# Substitutions in a nanobody designed against a Paenibacillus helix-turn-helix protein

The target was a PhBC6A51 family helix-turn-helix protein from Paenibacillus.

Target sequence: MSRQRKVLEAQLTPQQQRAAQLFVLNEWGELLGAEGKKKTMQELADEIGIARSTLFEWKSQEHFAAYVNYLSERNLDAMRSEAYIQLMRLIRGGANGIPSVKALDLFFRRYGLLTDRTVVEDMRLEIS

Starting nanobody, numbered sequentially along the chain: QVQLVESGGGLVQAGGSLRLSCTASGRTDDIYVVAWFRQAPGKERDRVSAIYTNVDYTWYHDSVKGRFTISRDNAKNTVYLQMNSLKPEDTAVYYCAASLLLLARGPSTYNYWGQGTQVTVSS

Predicted complex (target, then binder):
Amino acid sequence: MSRQRKVLEAQLTPQQQRAAQLFVLNEWGELLGAEGKKKTMQELADEIGIARSTLFEWKSQEHFAAYVNYLSERNLDAMRSEAYIQLMRLIRGGANGIPSVKALDLFFRRYGLLTDRTVVEDMRLEIS
Amino acid sequence: QVQLVESGGGLVQAGGSLRLSCTASGRTDDIYVVAWFRQAPGKERDRVSAIYTNVDYTWYHDSVKGRFTISRDNAKNTVYLQMNSLKPEDTAVYYCAASLLLLARGPSTYNYWGQGTQVTVSS
Repeated sequence: MSRQRKVLEAQLTPQQQRAAQLFVLNEWGELLGAEGKKKTMQELADEIGIARSTLFEWKSQEHFAAYVNYLSERNLDAMRSEAYIQLMRLIRGGANGIPSVKALDLFFRRYGLLTDRTVVEDMRLEIS
Repeated sequence: QVQLVESGGGLVQAGGSLRLSCTASGRTDDIYVVAWFRQAPGKERDRVSAIYTNVDYTWYHDSVKGRFTISRDNAKNTVYLQMNSLKPEDTAVYYCAASLLLLARGPSTYNYWGQGTQVTVSS
């Protein structure tokens, strides 16, 4: 875990590391601006202290993209567990004991839709 | 391994102020975020505020914006929560938590927890 982080960070400057972290936080809605909206790429570049073109250049570099993916993907398994806990609470009715039909519908649609798409994609690859 | 110790809780009148402290020890180099959570009886543990170790950013739940301020003193490995204009609904056990994940929001995404400190706001 920390070994992979160290390897990825060693390929970036400290400023690039901060840029990647701010970019990921913005993409996942943590850096909401005055209107409760994601920051634009210009606003983000200004916060980092670089030109907007530099930010886009960095986003296209392999080492920078790998670190951005690491920051996002490493959280997905932990966030998946939290999402299940919160979804189950909504399905069980939370504090007031009334189950959410919406949460049940979202649960079954997401699971079934991913399963259906995966099966169709695999069948197409096998026919090729 | 990281240990977190909270202090500064107590009883205060509505409109008053408290400052909570969270001192970290151990291997803190890999921490991305330190947050304060609170839990009132019968309620979920909710994130109140967060401070990020590698970027100059702080986050606040809407219910505390403008009243609470999170800050850090890196020399002391301490994070503070300044709580002003306290209301009875702020009454809860407050927990300091730290995460190895940048995108940690819910309690299950935090790796290390303090013991909690009681804050009680009387009318």

All structures and binding outcomes were computational predictions from a modelled interface, not measurements.

(1) The first substitution, Y57K in the binder's CDR2, replaced a tyrosine that lay against target E30 and L31 and hydrogen-bonded to the E30 backbone. Predicted affinity afterwards stood above that of the starting design, and Y57K was kept. The lysine contacted target L22 and L31 and formed a salt bridge with E47, which probably outweighed the nearby positive charge of target K39.

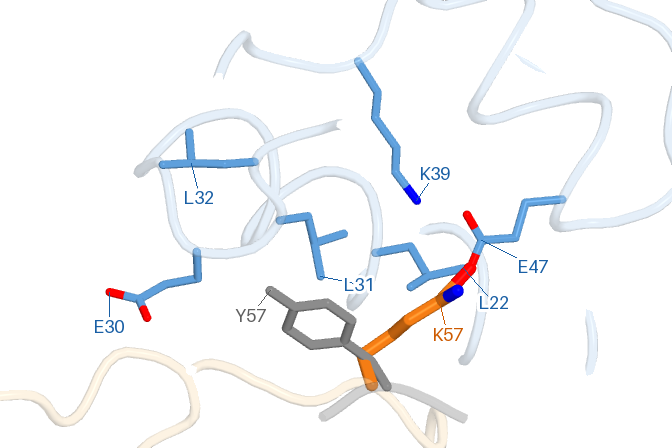
Y57K, with the old side chain in gray, the new in orange, and target residues including L22, E30, L31, K39 and E47 in blue. The close-ups each come from a single predicted structure, whose polar contacts are dashed; the text goes by what most predictions agree on, which may be fewer bonds.

(2) L102V shortened a CDR3 leucine that rested on the target's helical residues Q21, V24, L25 and L71. With valine installed, the nanobody was predicted to be an inferior binder, so leucine stayed. Valine reached only L25 and L71, suggesting that it was too short to cover this largely nonpolar patch.

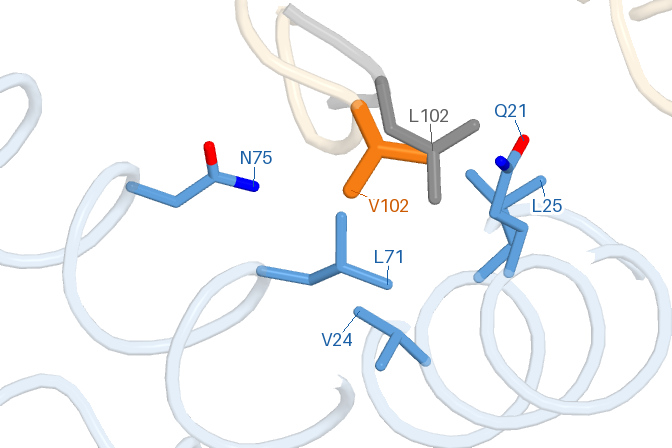
L102V beside target Q21, V24, L25 and L71.

(3) L103F enlarged the next CDR3 leucine, which touched target V24, L25, W28 and N75. The change did not appreciably alter computed affinity and was not adopted. Phenylalanine met target W28 and E30, and its backbone hydrogen-bonded to N75, perhaps offsetting the loss of V24 and L25.

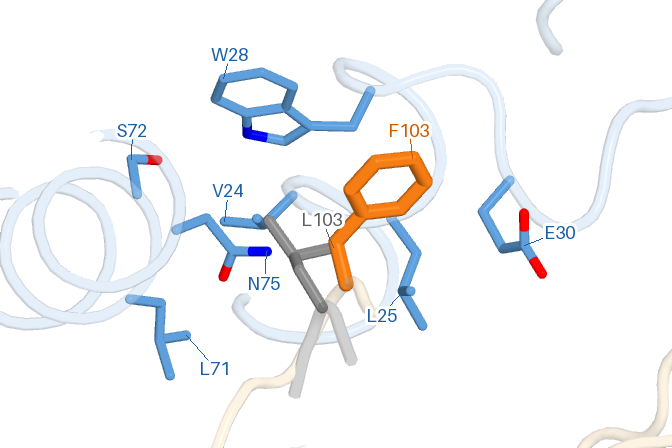
L103F among target V24, L25, W28, E30 and N75.

(4) V55E placed an acid in CDR2, where valine sat against target R18, Q21 and L22. It greatly weakened predicted binding and was discarded. Despite the positive charge of R18, glutamate found no stable partner, possibly because a carboxylate was too costly to dehydrate in this site.

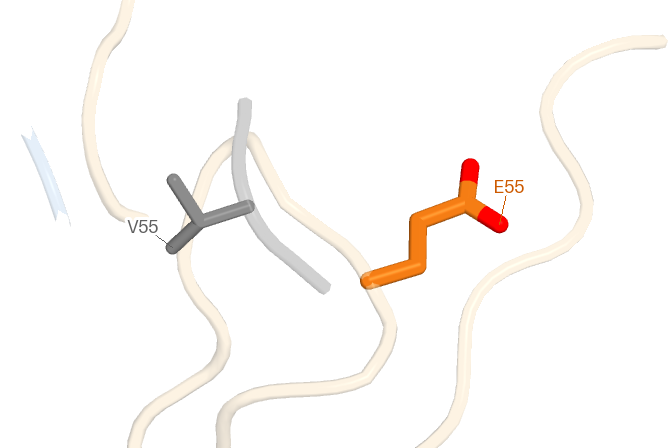
V55E, with the old binder superimposed on the new pose and no target residue near enough to draw.

(5) Y32R/L100E altered a CDR1 tyrosine that contacted target R5, Q21 and L71, hydrogen-bonding to R5, and a CDR3 leucine that grazed target R74. In the presence of the pair, modelled binding appeared diminished, and neither was kept. Binder R32 formed a salt bridge with target E9 but lost Q21 and L71 and lay against the like-charged R5, while binder E100 made no lasting contact. Either substitution could have been responsible.

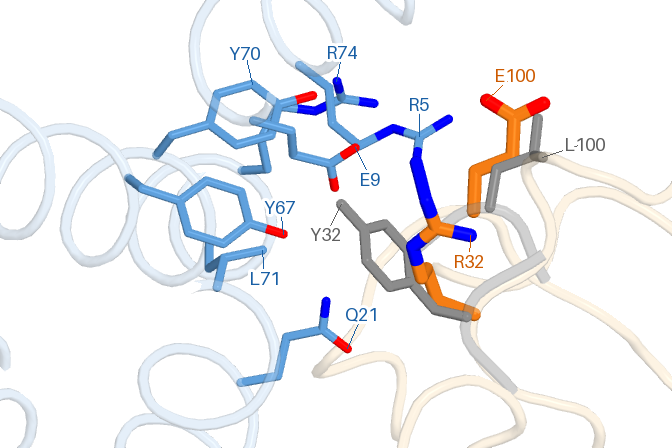
Y32R/L100E with target R5, E9, Q21, L71 and R74.

(6) Y32L removed the same tyrosine's ring and the hydroxyl that bonded to target R5. Predicted affinity stood about level with that of the best design so far, which was retained. Leucine touched only R5, and the contacts did not explain why losing the rest cost so little.

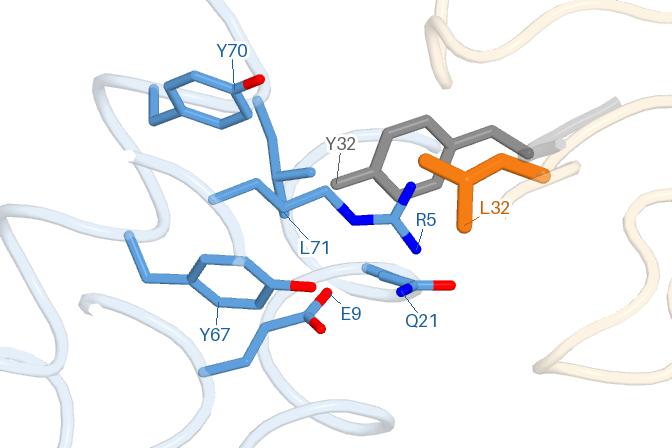
Y32L near target R5, Q21 and L71.

(7) I31L/Y32F exchanged a CDR1 isoleucine that brushed target R5 and took only the hydroxyl from the adjacent tyrosine. With both installed, the nanobody was predicted to be a superior binder, and the pair was carried forward. Binder L31 remained peripheral, while F32 kept the contacts with target R5, Q21 and L71 without the hydrogen bond. A nonpolar ring may have suited the site better, although this step did not separate the two substitutions.

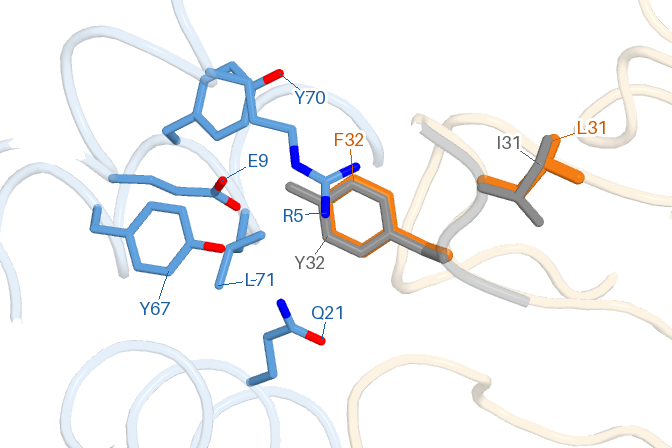
I31L/Y32F with target R5, Q21, Y67 and L71.

(8) T109S removed a methyl group from a CDR3 threonine in marginal contact with target M79. The change increased computed affinity and was kept. Serine had no persistent target contact, but binder Y52 and W59 now met target L31, and W59 hydrogen-bonded to the backbone of target L32. The benefit may therefore have been indirect, through a shift in how the binder sat.

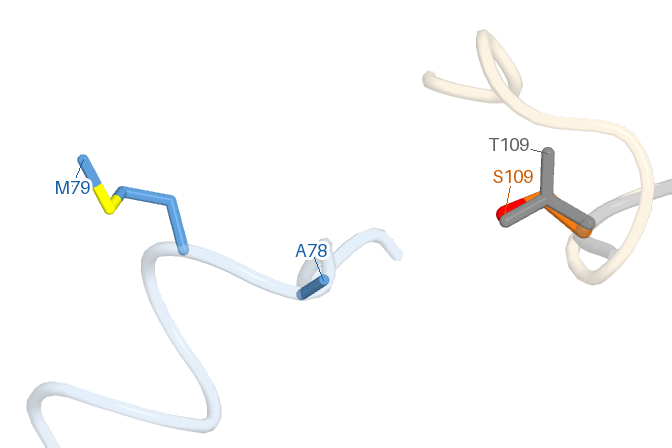
T109S near target A78 and M79.

(9) L31F put a ring in place of the binder's CDR1 leucine, which only skimmed target R5. It left predicted binding essentially unchanged and was not adopted. Phenylalanine touched R5 just as lightly, consistent with a tolerant position at the rim.

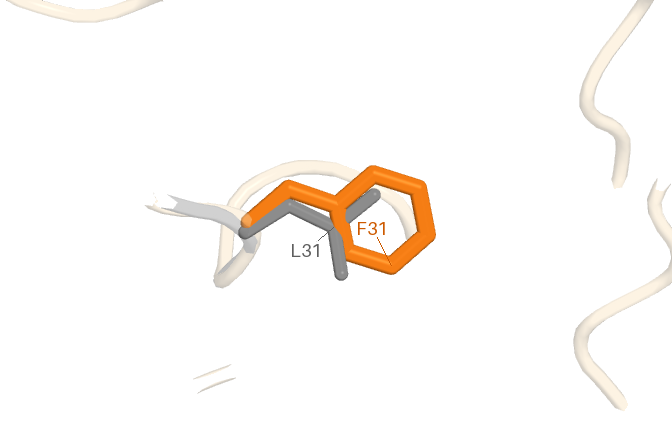
Binder substitution L31F, with no target residue near enough to draw.

(10) L102I moved the branch point of the CDR3 leucine lying on target Q21, V24, L25 and L71. In its presence, modelled binding appeared diminished, and leucine was retained. Isoleucine missed V24, and binder D62 and R105 lost hydrogen bonds to the target backbone at A34 and G29, respectively. As valine had also missed V24, branching next to the backbone seemed a poor fit here.

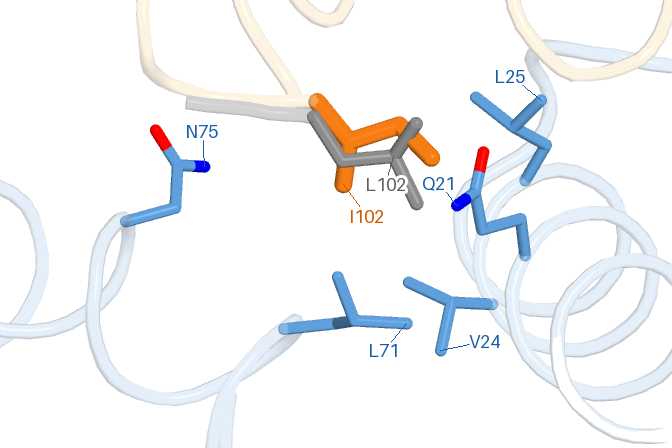
L102I beside target Q21, V24, L25 and L71.

(11) V55R introduced a long, basic side chain where the CDR2 valine met target R18, Q21 and L22. Predicted affinity fell far below that of the best design so far, and valine stayed. Arginine held no stable contact, and binder N54 and W59 lost interactions, although binder D56 gained a salt bridge with R18. With both charges disfavored, the site probably required a compact, nonpolar residue.

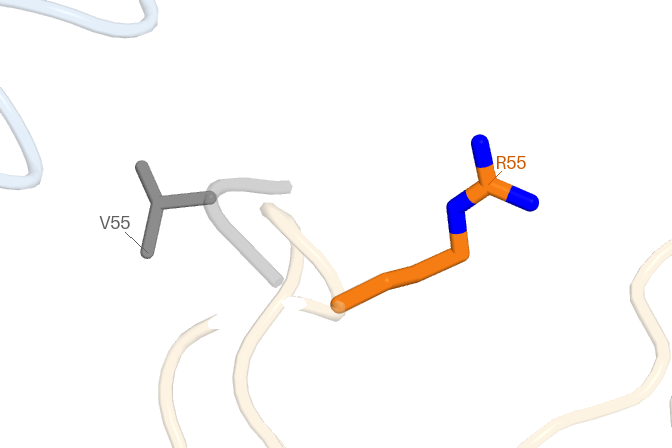
V55R, with the old binder superimposed on the new pose and no target residue within drawing range.

(12) D29L replaced a CDR1 aspartate that made only glancing contact with target M1 and R5. With leucine installed, the nanobody was predicted to be a far inferior binder, and the variant was dropped. It could not be placed reliably on the target, so contacts offered no explanation. The aspartate may have supported the loop's shape or complemented the target's basic N-terminus.

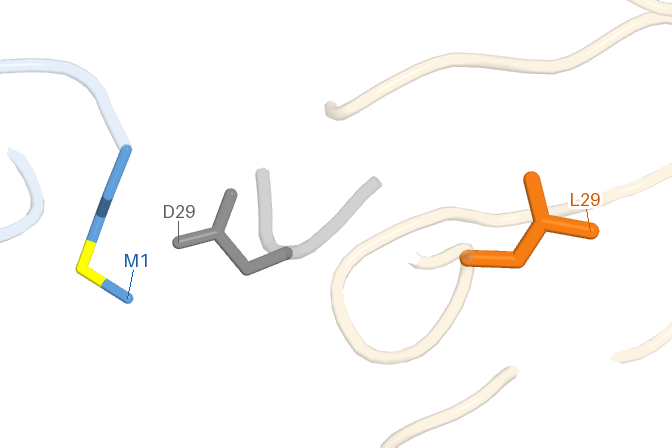
D29L near target M1, with the variant superimposed on the earlier design's pose.

(13) A104M lengthened a CDR3 alanine that scarcely reached target E30. The change decreased computed affinity and was rejected. Methionine merely brushed target E30 and N75, while binder W59 and D62 lost their hydrogen bonds to the target backbone. The added bulk may have unsettled the binder without providing useful packing.

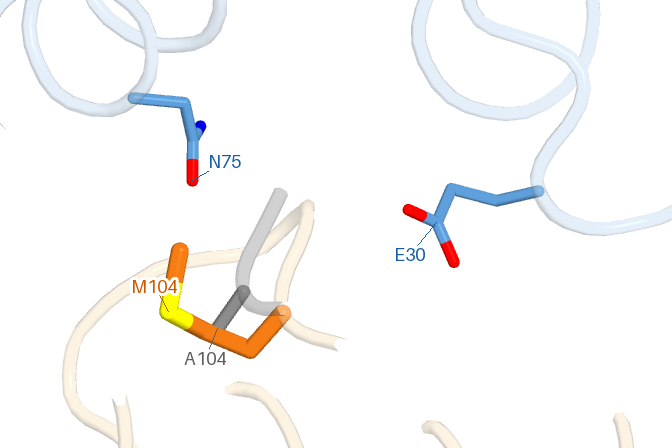
A104M near target E30 and N75.

(14) F32Y returned the hydroxyl to the CDR1 ring lying against target R5, Q21 and L71. It weakened predicted binding, so phenylalanine stayed. The hydrogen bond to R5 reappeared, but binder Y52 and W59 lost target L31, and binder N54 lost its packing against Q21. This reversal isolated position 32 and suggested that phenylalanine had contributed to the gain in step 7.

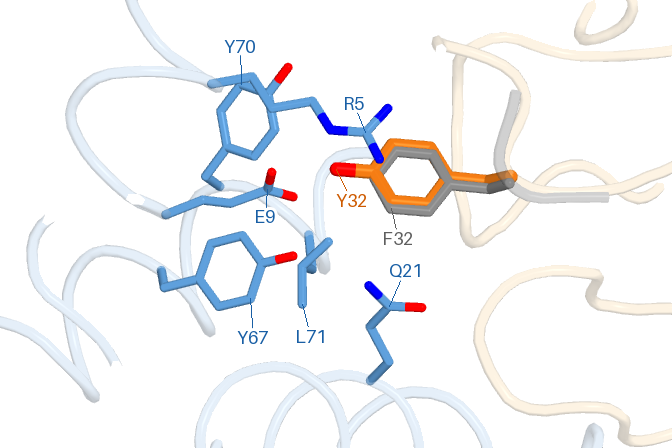
F32Y with target R5, Q21 and L71.

(15) L103Q put an amide in place of the CDR3 leucine, which by then contacted target V24, W28, E30, S72 and N75. In its presence, modelled binding appeared diminished, and it was set aside. Glutamine kept V24, W28 and S72 but lost E30 and N75, including the hydrogen bond from its own backbone to N75. Since phenylalanine had been tolerated, the position appeared to prefer a hydrophobic residue.

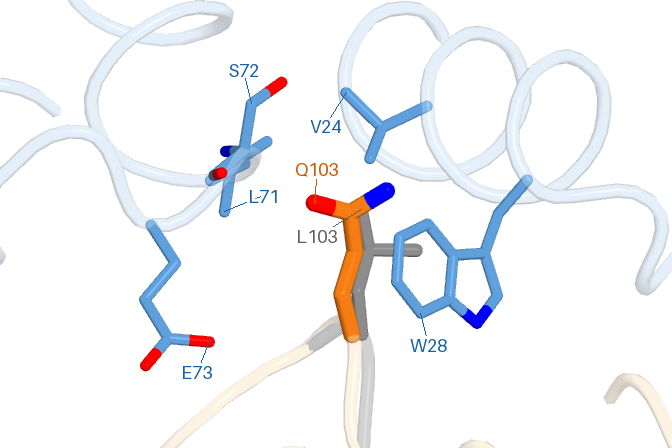
L103Q with target V24, W28 and S72, the old binder superimposed on the new pose.

(16) W59V shrank a CDR2 tryptophan that leaned on target L31 and hydrogen-bonded to the L32 backbone. Predicted affinity stood roughly level with that of the best design so far, and tryptophan was retained. Valine only grazed target E30 and L31, so the tryptophan's contacts were apparently dispensable, or were offset by new ones such as a hydrogen bond from the binder's V55 backbone to target R18.

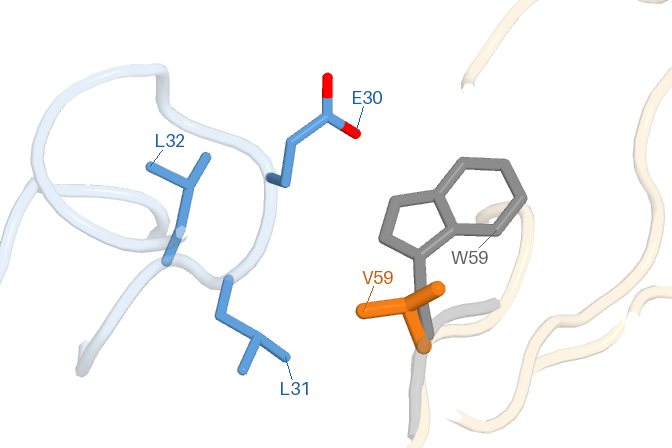
W59V beside target E30, L31 and L32.

The best design overall, reached at step 8, carried I31L/Y32F/Y57K/T109S. It was predicted to bind far better than the starting nanobody, through a confidently modelled interface.

Final sequence: QVQLVESGGGLVQAGGSLRLSCTASGRTDDLFVVAWFRQAPGKERDRVSAIYTNVDKTWYHDSVKGRFTISRDNAKNTVYLQMNSLKPEDTAVYYCAASLLLLARGPSSYNYWGQGTQVTVSS

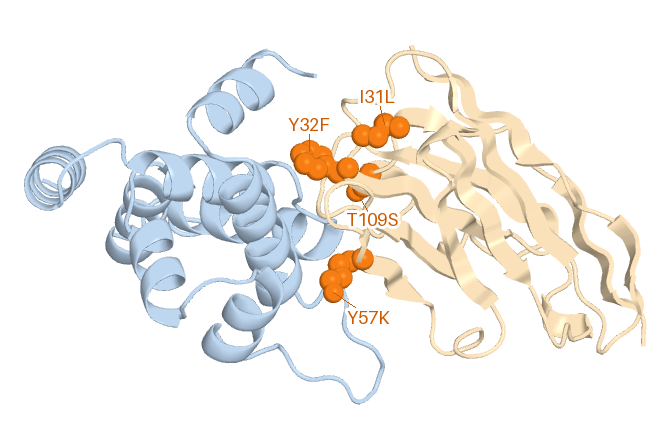
The final complex, with the target in pale blue, the binder in pale orange and the substituted side chains as orange spheres.

The predictions favored nonpolar binder side chains against the target's helices: phenylalanine at 32 against R5, Q21 and L71, valine at 55 against R18, Q21 and L22, leucine at 102 across Q21, V24, L25 and L71, and leucine or phenylalanine at 103 beside W28. They also favored lysine at 57, paired with target E47, and serine at 109, probably acting indirectly. Binder Y52 and R105 made polar contacts with target E30 but were never varied, whereas binder positions 31 and 59 tolerated a change of size. The changes to avoid in the binder, on these predictions, were above all either charge at 55 and leucine in place of D29, followed by β-branching at 102, a polar residue at 103, added bulk at 104, a ring hydroxyl at 32 and the Y32R/L100E pair.